# Reading the Acidic Face of GreA

Start with Glu101 on the target. It sits in a strand, it carries a negative charge, and it has company: Asp99 and Glu150 in strands, Glu134 in a loop, with Val94 and Val152 forming greasy ground between them. What should a binder bring to a surface like that?

The target is GreA, a bacterial transcription elongation factor that helps stalled RNA polymerase resume its work. The binder is a minibinder of 74 residues, and two of its helices face the target. Structures and outcomes alike are computed here: they are plausible model predictions, and no experiment has checked them.

Target sequence: MRAPMTLKGVRRLRDELEHLKSVKRPEIINAIAEARAHGDLKENAEYHAAREQQSFIEGRIKQLEGELSHAEVIDVAKLNAGTKIVFGATVTLVDLETDEESRYQIVGDLEADIKQGLVAISSPVARALIGKQEGDTIVIEAPAGRREYEVVAVEYIS
Starting binder sequence: GKEELLAELERLEGIIKEKMERVKALKREREANSGDSEAVRVLSEQVEEVSAAARGVYKMKISVKAQIAAEDAQ

Predicted structure:
């Protein structure tokens, strides 16, 4: 089964992949070579830190290549889902106790970014929202207790 | 201009607040009459009517915010 990703997210992740390959990978290779030139590798903190960073860089590259090769790309702007919540929806919620508004877009797992309001399709919040529509109430269980939200708007925007 | 959009945003937020307070009052009344199935039915219809109106105002608010953002990008 192919994992969904938004068209915008695929473009962003491809740009990240290119940056990792063309900038970060060469930088860390040079850093390792410099650390080696300084001598004793077993006790060289600079060398060990650089090797750890290389592992993160290579791991991220492998992850992006694998996920992008299996992605089902969805152009959110062309969806005709109306007020129903499916992948790619931007949803405005109102906390029924506090009247606080929240706005989230349901995106692919690699696109998630809580600070930008992007919630992973696999997340508990997204699972509670999928299949609902404007006017529905959803319940999310949190450590502080159950929270009820009303879906006040569903939009499909890039 | 932007001044007009900000004034409209404030007006819409006031309307939303009033409608949400009405929804809350109707829900409290429904709970107080939970043993009367006809009262629950009528109050539930009223809750949905006011909630739908509130959602309409939320959509207007979202549109105004989008227009403000478009003006800021110019």
């Amino acid at each position: 089964m192919r994992a969904p990703m938004t068209l915008k997210g695929v473009r962003r992740l491809r740009d990240e992949l290119e940056h990792l390959k063309s900038v970060k990978r060469p930088e860390i290779i040079n850093a390792i070579a410099e650390a080696r030139a300084h001598g004793d590798l077993k006790e060289n903190a600079e060398y060990h830190a650089a090797r750890e960073q290389q592992s993160f860089i290579e791991g991220r590259i492998k992850q992006l290549e694998g996920e992008l090769s299996h992605a089902e790309v969805i152009d959110v702007a062309k969806l005709n889902a109306g007020t129903k919540i499916v992948f790619g929806a931007t949803v405005t919620l109102v906390d029924l106790e506090t009247d606080e508004e929240s706005r989230y877009q349901i995106v692919g797992d690699l696109e998630a970014d809580i600070k930008q309001g992007l919630v992973a399709i696999s997340s508990p919040v997204a699972r509670a929202l999928i299949g609902k529509q404007e006017g529905d109430t959803i319940v999310i269980e949190a450590p502080a207790g159950r929270r009820e939200y009303e879906v006040v708007a569903v939009e499909y925007i890039s | 201009g932007k001044e007009e959009l900000l004034a409209e945003l404030e007006r819409l937020e006031g309307i939303i607040k009033e409608k949400m307070e009405r929804v809350k009052a109707l829900k409290r009344e429904r709970e107080a009459n939970s043993g009367d199935s006809e009262a629950v039915r009528v109050l539930s219809e009223q809750v949905e009517e006011v909630s739908a109106a509130a959602r309409g105002v939320y959509k207007m608010k979202i549109s105004v915010k989008a227009q403000i953002a478009a003006e800021d990008a110019q």

In the starting model, the binder's Lys24 on helix 1 forms a salt bridge with target Asp99. On helix 2, Arg55 pairs with Glu150 and lies against Gly135 and Val152, Tyr58 rests on Val94, Glu101 and Val152, Lys59 pairs with Glu134, and Lys61 pairs with Glu101. Each round below tests substitutions on the parent sequence, meaning the best design so far.

## Glu101 and the valines beside it

Q: The first round makes Lys27→Glu on helix 1 and Lys61→Gln on helix 2. The old Lys27 only grazes target Leu96, while Lys61 holds a salt bridge with Glu101. Does this pair compromise predicted recognition of the target?

A: Yes, recognition is predicted to be badly compromised, and the parent sequence stays. The model finds no placement it trusts, so there are no new contacts to read. A likely factor is charge: Gln is polar but neutral, so it cannot replace the salt bridge to Glu101.

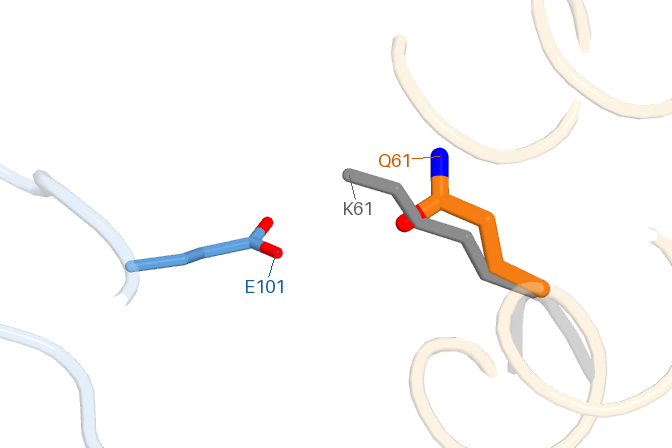
Binder Lys61→Gln laid onto the earlier pose near target Glu101, with the old side chain gray, the new one orange and the target blue. Here and below, any dashes link polar atoms that lie close in one sampled model; the description keeps to bonds found in a majority of the models.

Q: Next come Val47→Ile and Tyr58→Met, both on helix 2. Val47 has no steady contact with the target; Tyr58 lies against Val94, Glu101 and Val152. Can you tell me, is this variant predicted to be better, worse, or the same as the running best?

A: Much worse, so the parent sequence is kept. No reliable pose emerges. Met is greasy but has no aromatic ring, and losing that broad, flat surface probably hurts, though Ile47 changes at the same time.

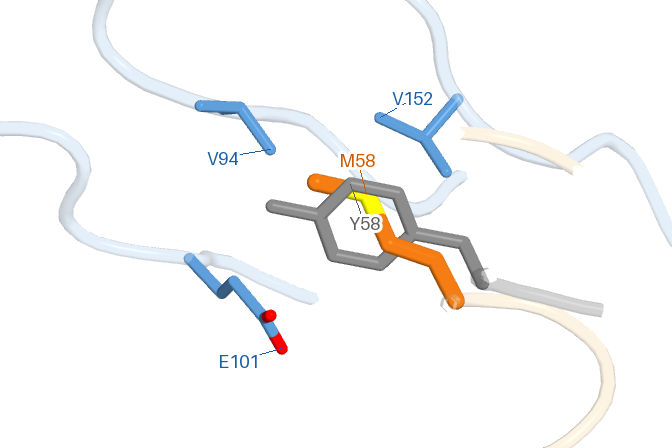
Binder Tyr58→Met near target Val94, Glu101 and Val152.

## Glu150, Gly135 and Val152

Q: This round pairs Glu21→Asp on helix 1 with Arg55→Ile on helix 2. Glu21 has no steady target contact. Arg55 does two jobs, lying against Gly135 and Val152 and pairing with Glu150. Do these substitutions improve or worsen predicted binding?

A: They worsen it, by a large margin in the model, and the parent sequence stands. The interface cannot be placed with any confidence. Ile can offer a greasy surface but no charge, so the partnership with Glu150 has probably gone.

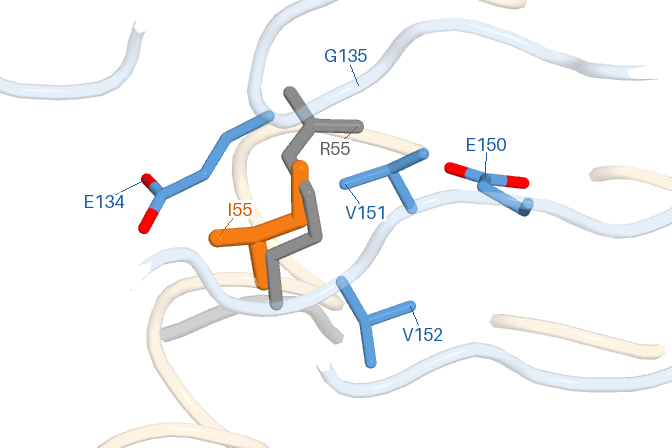
Binder Arg55→Ile near target Gly135, Glu150 and Val152.

Q: Now Arg55→Gln joins Tyr58→Val. Between them, the old residues cover Gly135, Val152, Val94 and Glu101, and Arg55 also pairs with Glu150. If the binder carried both substitutions, would its predicted binding get stronger?

A: No, it would weaken sharply, and the parent sequence is unchanged. Again the model commits to no arrangement. Gln lacks the positive charge and Val lacks the aromatic ring, so both neighbors probably give something up; the round cannot say which matters more.

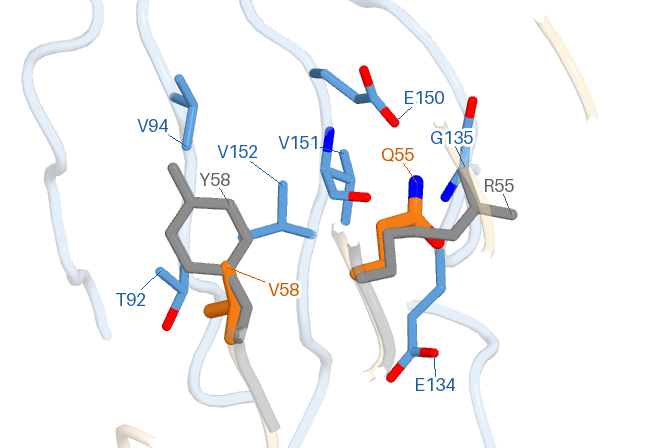
Binder Arg55→Gln and Tyr58→Val laid onto the earlier pose near target Val94, Glu150 and Val152.

Q: What if position 55 keeps its charge? This round makes Arg55→Lys, together with Ile62→Glu. Arg55 has the contacts just described; Ile62 lightly brushes Thr92, Ala153 and Glu155. Is the variant worth pursuing for predicted binding?

A: No, it is expected to bind far worse, and it is not carried forward. No dependable pose is left to inspect. One plausible cost is the new acid at 62, which brings negative charge towards Glu155, but the round does not separate that from the loss of Arg55.

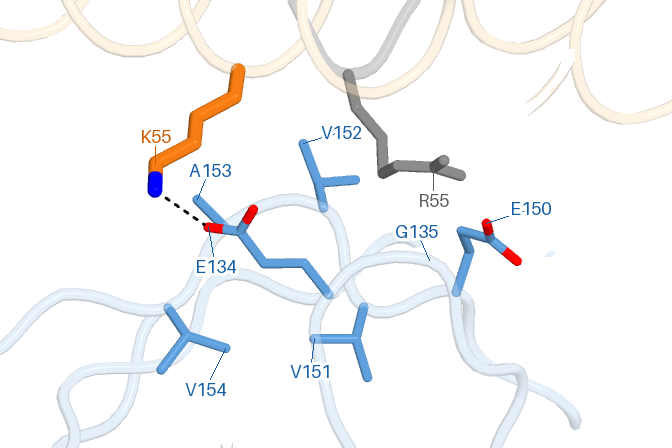
Binder Arg55→Lys near target Gly135, Glu150 and Val152.

## Glu134 and Glu101, two acids facing lysines

Q: Take Lys59→Arg and Lys61→Arg together. Lys59 pairs with target Glu134 and Lys61 with Glu101, and both substitutions keep the positive charge. What is the predicted binding outcome?

A: A reduction, plain though not as severe as in the rounds before it. The parent sequence remains. The new pose is not one to trust, so the contacts cannot show what went wrong. Since charge is preserved, the larger, differently shaped Arg side chains may simply fit less well here.

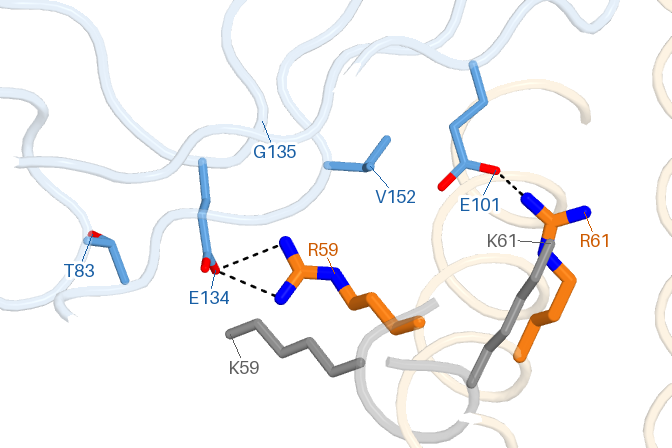
Binder Lys59→Arg and Lys61→Arg near target Glu101 and Glu134.

Q: Lys27→Ser on helix 1 now comes with Asp72→Asn near the end of helix 2. Lys27 touches Leu96 only faintly, and Asp72 has no steady contact at all. Does the pair compromise predicted recognition?

A: Yes, and by a large margin, so the parent sequence holds. The model offers no firm pose. The old contacts are too slight to explain a loss of this size, and the cause stays open.

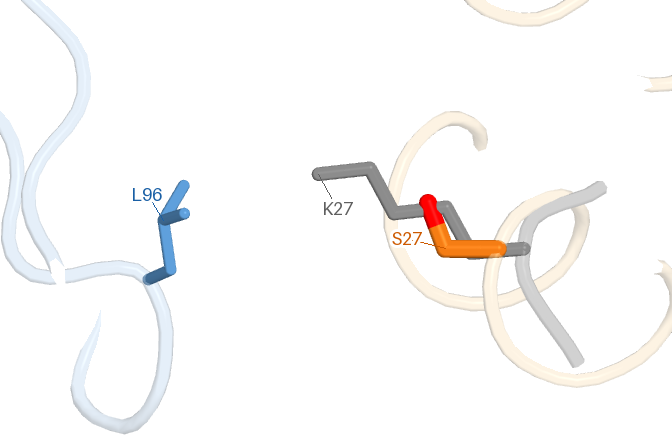
Binder Lys27→Ser near target Leu96.

## Helix 2 beside Glu150

Q: Two helix 2 positions without steady target contacts change next: Glu48→Asp and Ala54→Lys. Is this variant predicted to be better, worse, or the same as the running best?

A: Much better. It becomes the new parent sequence, carrying Asp48 and Lys54. In the model, Lys54 forms a salt bridge with target Glu150, and Met20 on helix 1 now rests against Asp99. Asp48 still touches nothing steadily. The added positive charge beside an acid is the likeliest reason, although the two substitutions were never tested apart.

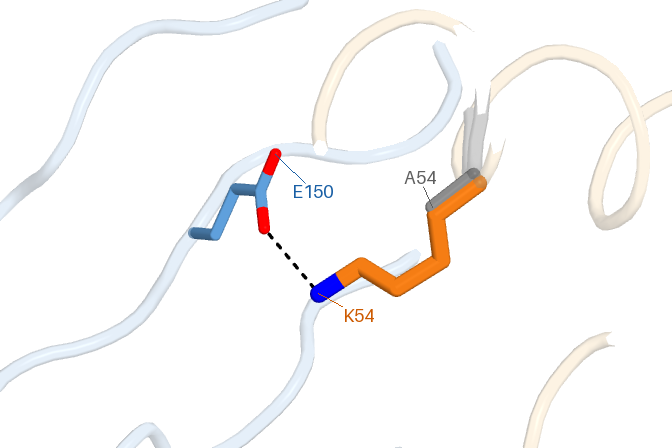
Binder Ala54→Lys near target Glu150.

Q: What happens when both lysines reverse their charge, Lys59→Glu and Lys61→Glu? The old pair forms salt bridges with Glu134 and Glu101. Does the change improve or worsen predicted binding?

A: It worsens it greatly, and the parent sequence is kept. No trustworthy pose comes back. Acid facing acid should repel, so two attractions have probably turned into two repulsions.

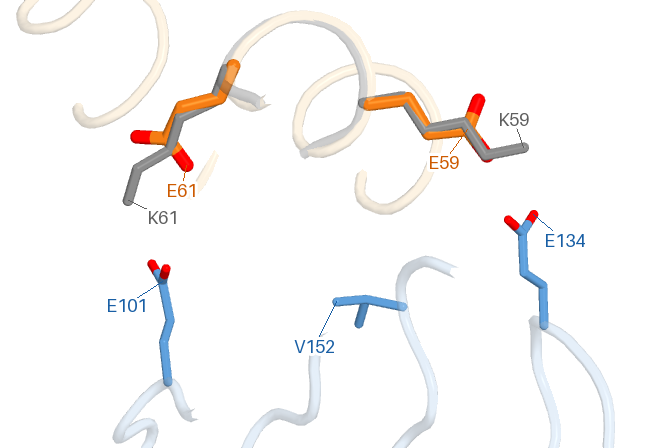
Binder Lys59→Glu and Lys61→Glu laid onto the earlier pose near target Glu101 and Glu134.

Q: Here are Lys27→Ala and Ser51→Val. In the current parent, Lys27 has no steady target contact, and Ser51 just reaches Glu150. If the binder carried both, would predicted binding get stronger?

A: No, it would weaken markedly instead, and the parent sequence stays. The modelled interface loses its certainty. Val is greasy where Ser is polar, which suits a charged neighbor less, but so faint a contact hardly accounts for so large a drop.

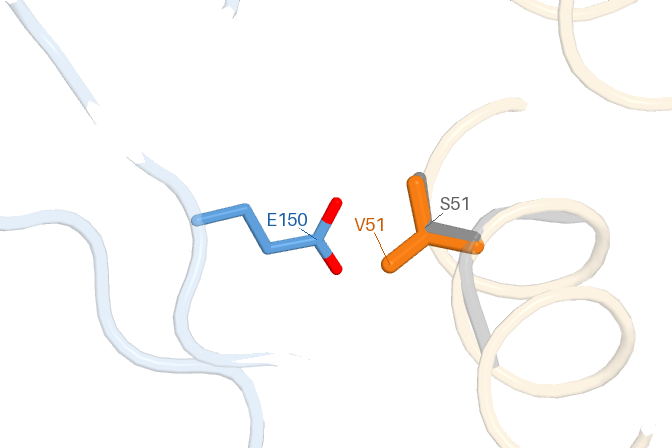
Binder Ser51→Val laid onto the earlier pose near target Glu150.

## Asp99 and helix 1

Q: This round substitutes Lys24→His on helix 1 and Lys61→Tyr on helix 2. Lys24 pairs with target Asp99, Lys61 with Glu101. Is the variant worth pursuing for predicted binding?

A: No, it is predicted to bind far worse, and the parent sequence is retained. There is no settled pose to describe. His is usually mostly neutral near neutral pH and Tyr is uncharged, so both salt bridges are probably weakened or lost.

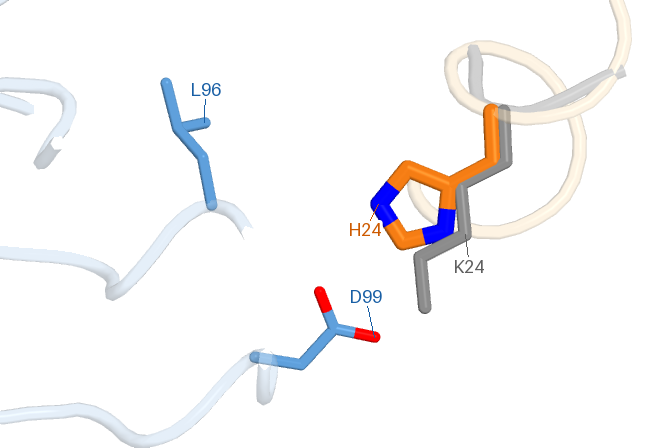
Binder Lys24→His laid onto the earlier pose near target Leu96 and Asp99.

Q: Stay on helix 1 for Met20→Leu and Val23→Glu. Met20 rests against Asp99; Val23 has no steady contact. What is the predicted outcome for binding?

A: An improvement, a plain one, and both substitutions join the parent sequence. Leu20 keeps the contact with Asp99. Glu23, however, sits close to target Glu150, a like charge that should be mildly unfavorable. The contacts therefore do not explain the gain, and neither substitution can claim it.

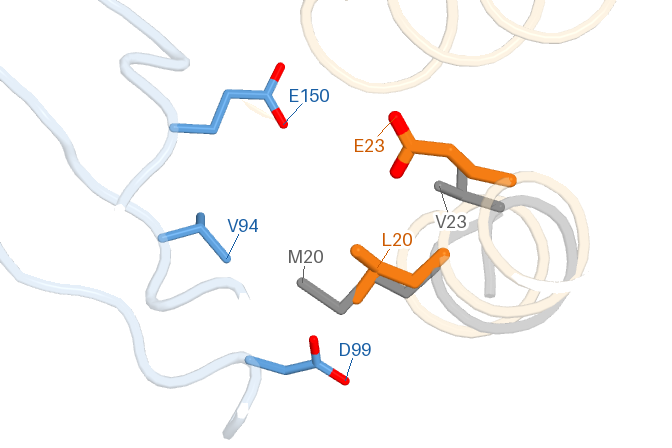
Binder Met20→Leu and Val23→Glu near target Asp99 and Glu150.

## Glu150 and the strand edge at Thr92

Q: Lys54→Ser and Arg55→Leu now change side by side. Both old residues form salt bridges with Glu150, and Arg55 also covers Gly135 and Val152. Does this compromise predicted recognition?

A: Yes, severely, and the parent sequence is untouched. The model cannot settle the complex. Neither Ser nor Leu carries a charge, so Glu150 has probably lost both of its positive partners at once.

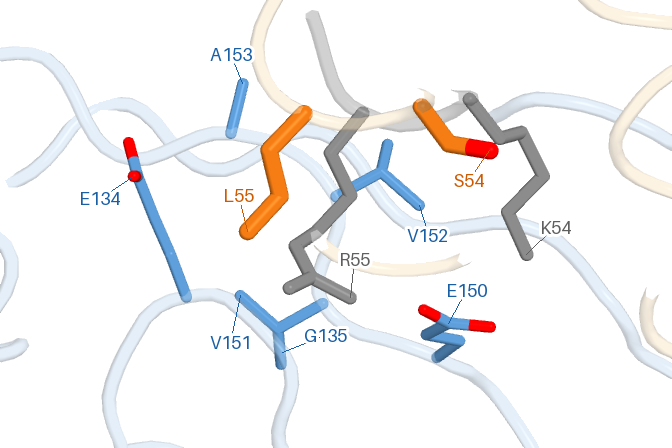
Binder Lys54→Ser and Arg55→Leu near target Gly135, Glu150 and Val152.

Q: Next, Lys54→Glu goes with Ile62→His. Lys54 pairs with Glu150, while Ile62 makes light contact with Thr92, Ala153 and Glu155. Is the variant predicted to be better, worse, or the same as the running best?

A: Far worse, so nothing is carried forward. Once more, no believable pose appears. Glu54 would put a negative charge near Glu150, a likely repulsion, while the share owed to His62 is unknown.

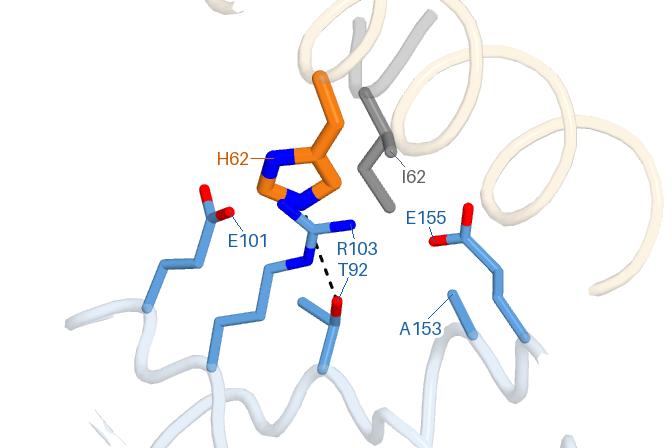
Binder Ile62→His near target Thr92, Ala153 and Glu155.

## From Asp99 across to Thr92

Q: Leu20→Val trims a side chain that rests on Asp99, and Lys61→Leu removes the partner of Glu101. Do these two improve or worsen predicted binding?

A: They worsen it by a wide margin, and the parent sequence remains. This time the contacts can be read. Val20 and Leu61 make only slight contact with Asp99 and Glu101, while binder Lys65 picks up a salt bridge with Glu101. Even so, the prediction falls. The smaller Val and the uncharged Leu probably weaken the local fit, and Lys65 does not appear to make up for it.

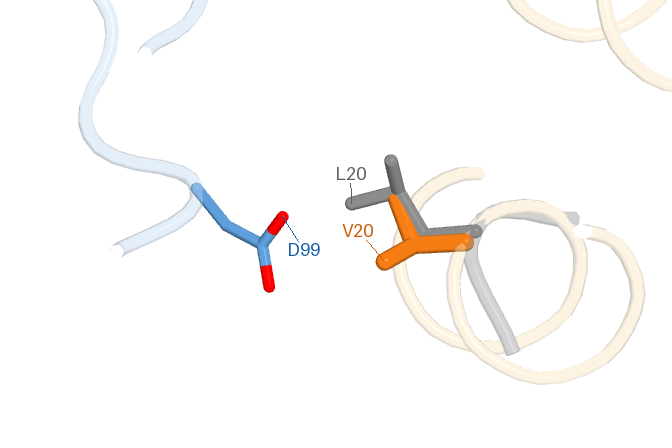
Binder Leu20→Val near target Asp99.

Q: Could larger aromatic side chains reach further? Leu20→Tyr and Ile62→Tyr are made together, replacing the contact with Asp99 and the light touches on Thr92, Ala153 and Glu155. Would predicted binding get stronger?

A: No, it would weaken strongly, and the parent sequence is kept. Yet the new contacts look generous: Tyr20 lies against Val94, Tyr62 lies against Thr92 and Arg103 and hydrogen-bonds to Glu101, and binder Arg55 now rests on Glu134. The contact list does not explain the loss. Perhaps the extra bulk disturbs a better arrangement.

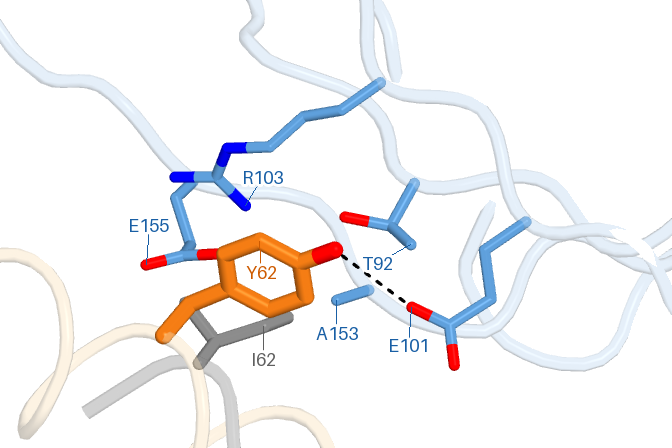
Binder Ile62→Tyr near target Thr92, Glu101 and Arg103.

## Charge on both helices

Q: Glu23→Asp shortens an acid already close to target Glu150, and Arg55→Asp replaces the residue that pairs with Glu150 and covers Gly135 and Val152. Is this variant worth pursuing for predicted binding?

A: No, it is expected to bind much worse, and the parent sequence stands. The pose is too uncertain to interpret. Asp55 would set a negative charge against Glu150 where a positive one had been, which is probably costly.

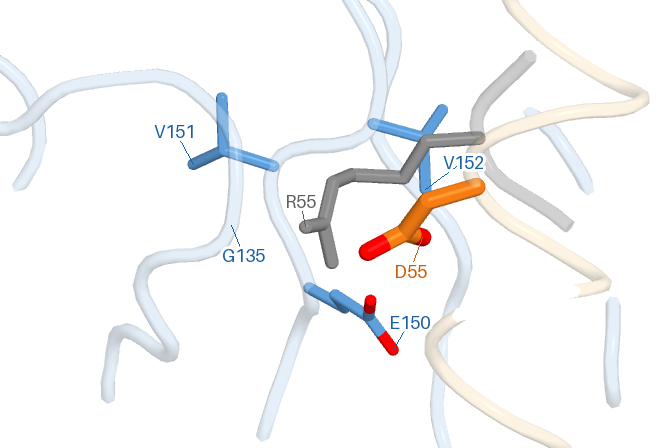
Binder Arg55→Asp near target Gly135, Glu150 and Val152.

Q: What about swapping charges between helices, with Leu20→Lys on helix 1 and Lys59→Glu on helix 2? Leu20 rests against Asp99, and Lys59 pairs with Glu134. What is the predicted binding outcome?

A: A large reduction, leaving the parent sequence as it was. No firm pose is available. Glu59 would probably repel Glu134, and whatever Lys20 might gain near Asp99 is not enough to rescue the pair.

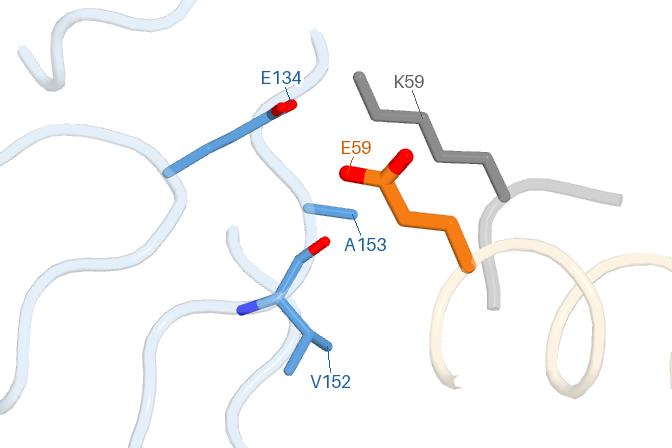
Binder Lys59→Glu near target Glu134 and Val152.

Q: Lys2→Arg and Glu21→Asn both fall on helix 1. Lys2 has no steady target contact, and Glu21 sits near Asp99 as a like charge. Does this compromise predicted recognition?

A: No, recognition is predicted to be about the same, and the parent sequence is not replaced. Neither Arg2 nor Asn21 makes a steady contact. Removing the like charge near Asp99 brings no visible gain, so that repulsion is probably minor.

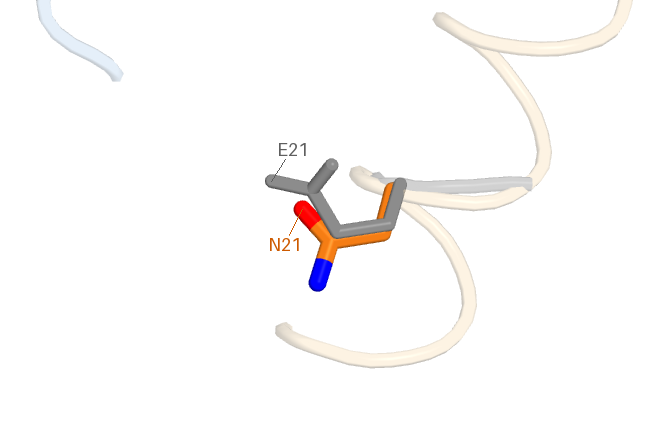
Binder Glu21→Asn, with no target residue close enough to be drawn.

The overall best is therefore the parent sequence that carries Met20→Leu, Val23→Glu, Glu48→Asp and Ala54→Lys. It is predicted to be far better than the start, with a confidently modelled interface.

Final binder sequence: GKEELLAELERLEGIIKEKLEREKALKREREANSGDSEAVRVLSEQVDEVSAAKRGVYKMKISVKAQIAAEDAQ

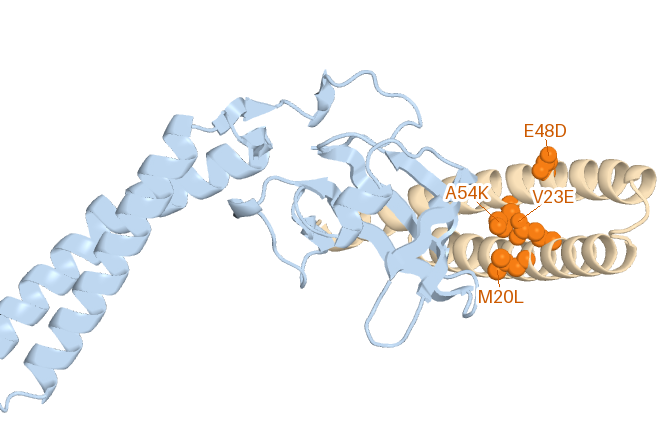
The whole final complex, with the target pale blue, the binder pale orange, and the side chains that differ from the start shown as orange spheres.

## What this target wants from a binder

The predictions favor positive side chains set against the target's acids. Lys24 faces Asp99, Lys54 and Arg55 face Glu150, Lys59 faces Glu134, and Lys61 faces Glu101. Every round that replaces one of these is predicted to do worse, though each also changes a second residue, so no single position's share is proven.

Charge alone does not seem to be enough. Arg55 also covers Gly135 and Val152, and Ile, Gln, Lys, Leu and Asp all accompany large predicted losses there. At 59 and 61, the joint change to Arg is predicted to cost binding too, so Lys looks like the safer choice.

Between the charges, the models favor Tyr58, an aromatic surface over Val94, Glu101 and Val152; Met and Val both appear in losing rounds. At position 20, Leu against Asp99 sits in the best design, while Val, Tyr and Lys each appear in rounds with large predicted losses. Ile62 is best left alone on present evidence, since Glu, His and Tyr all coincide with losses. So is Lys27, although its contacts do not say why.

What is best avoided? Above all, putting an acid in place of a lysine or arginine that pairs with a target acid. Acids merely nearby are another matter: Glu21 and Glu23 both remain in the final design. Extra contact is no guarantee either, as the double Tyr round suggests. For this surface, the predictions favor well-placed positive charge around a compact, partly aromatic center.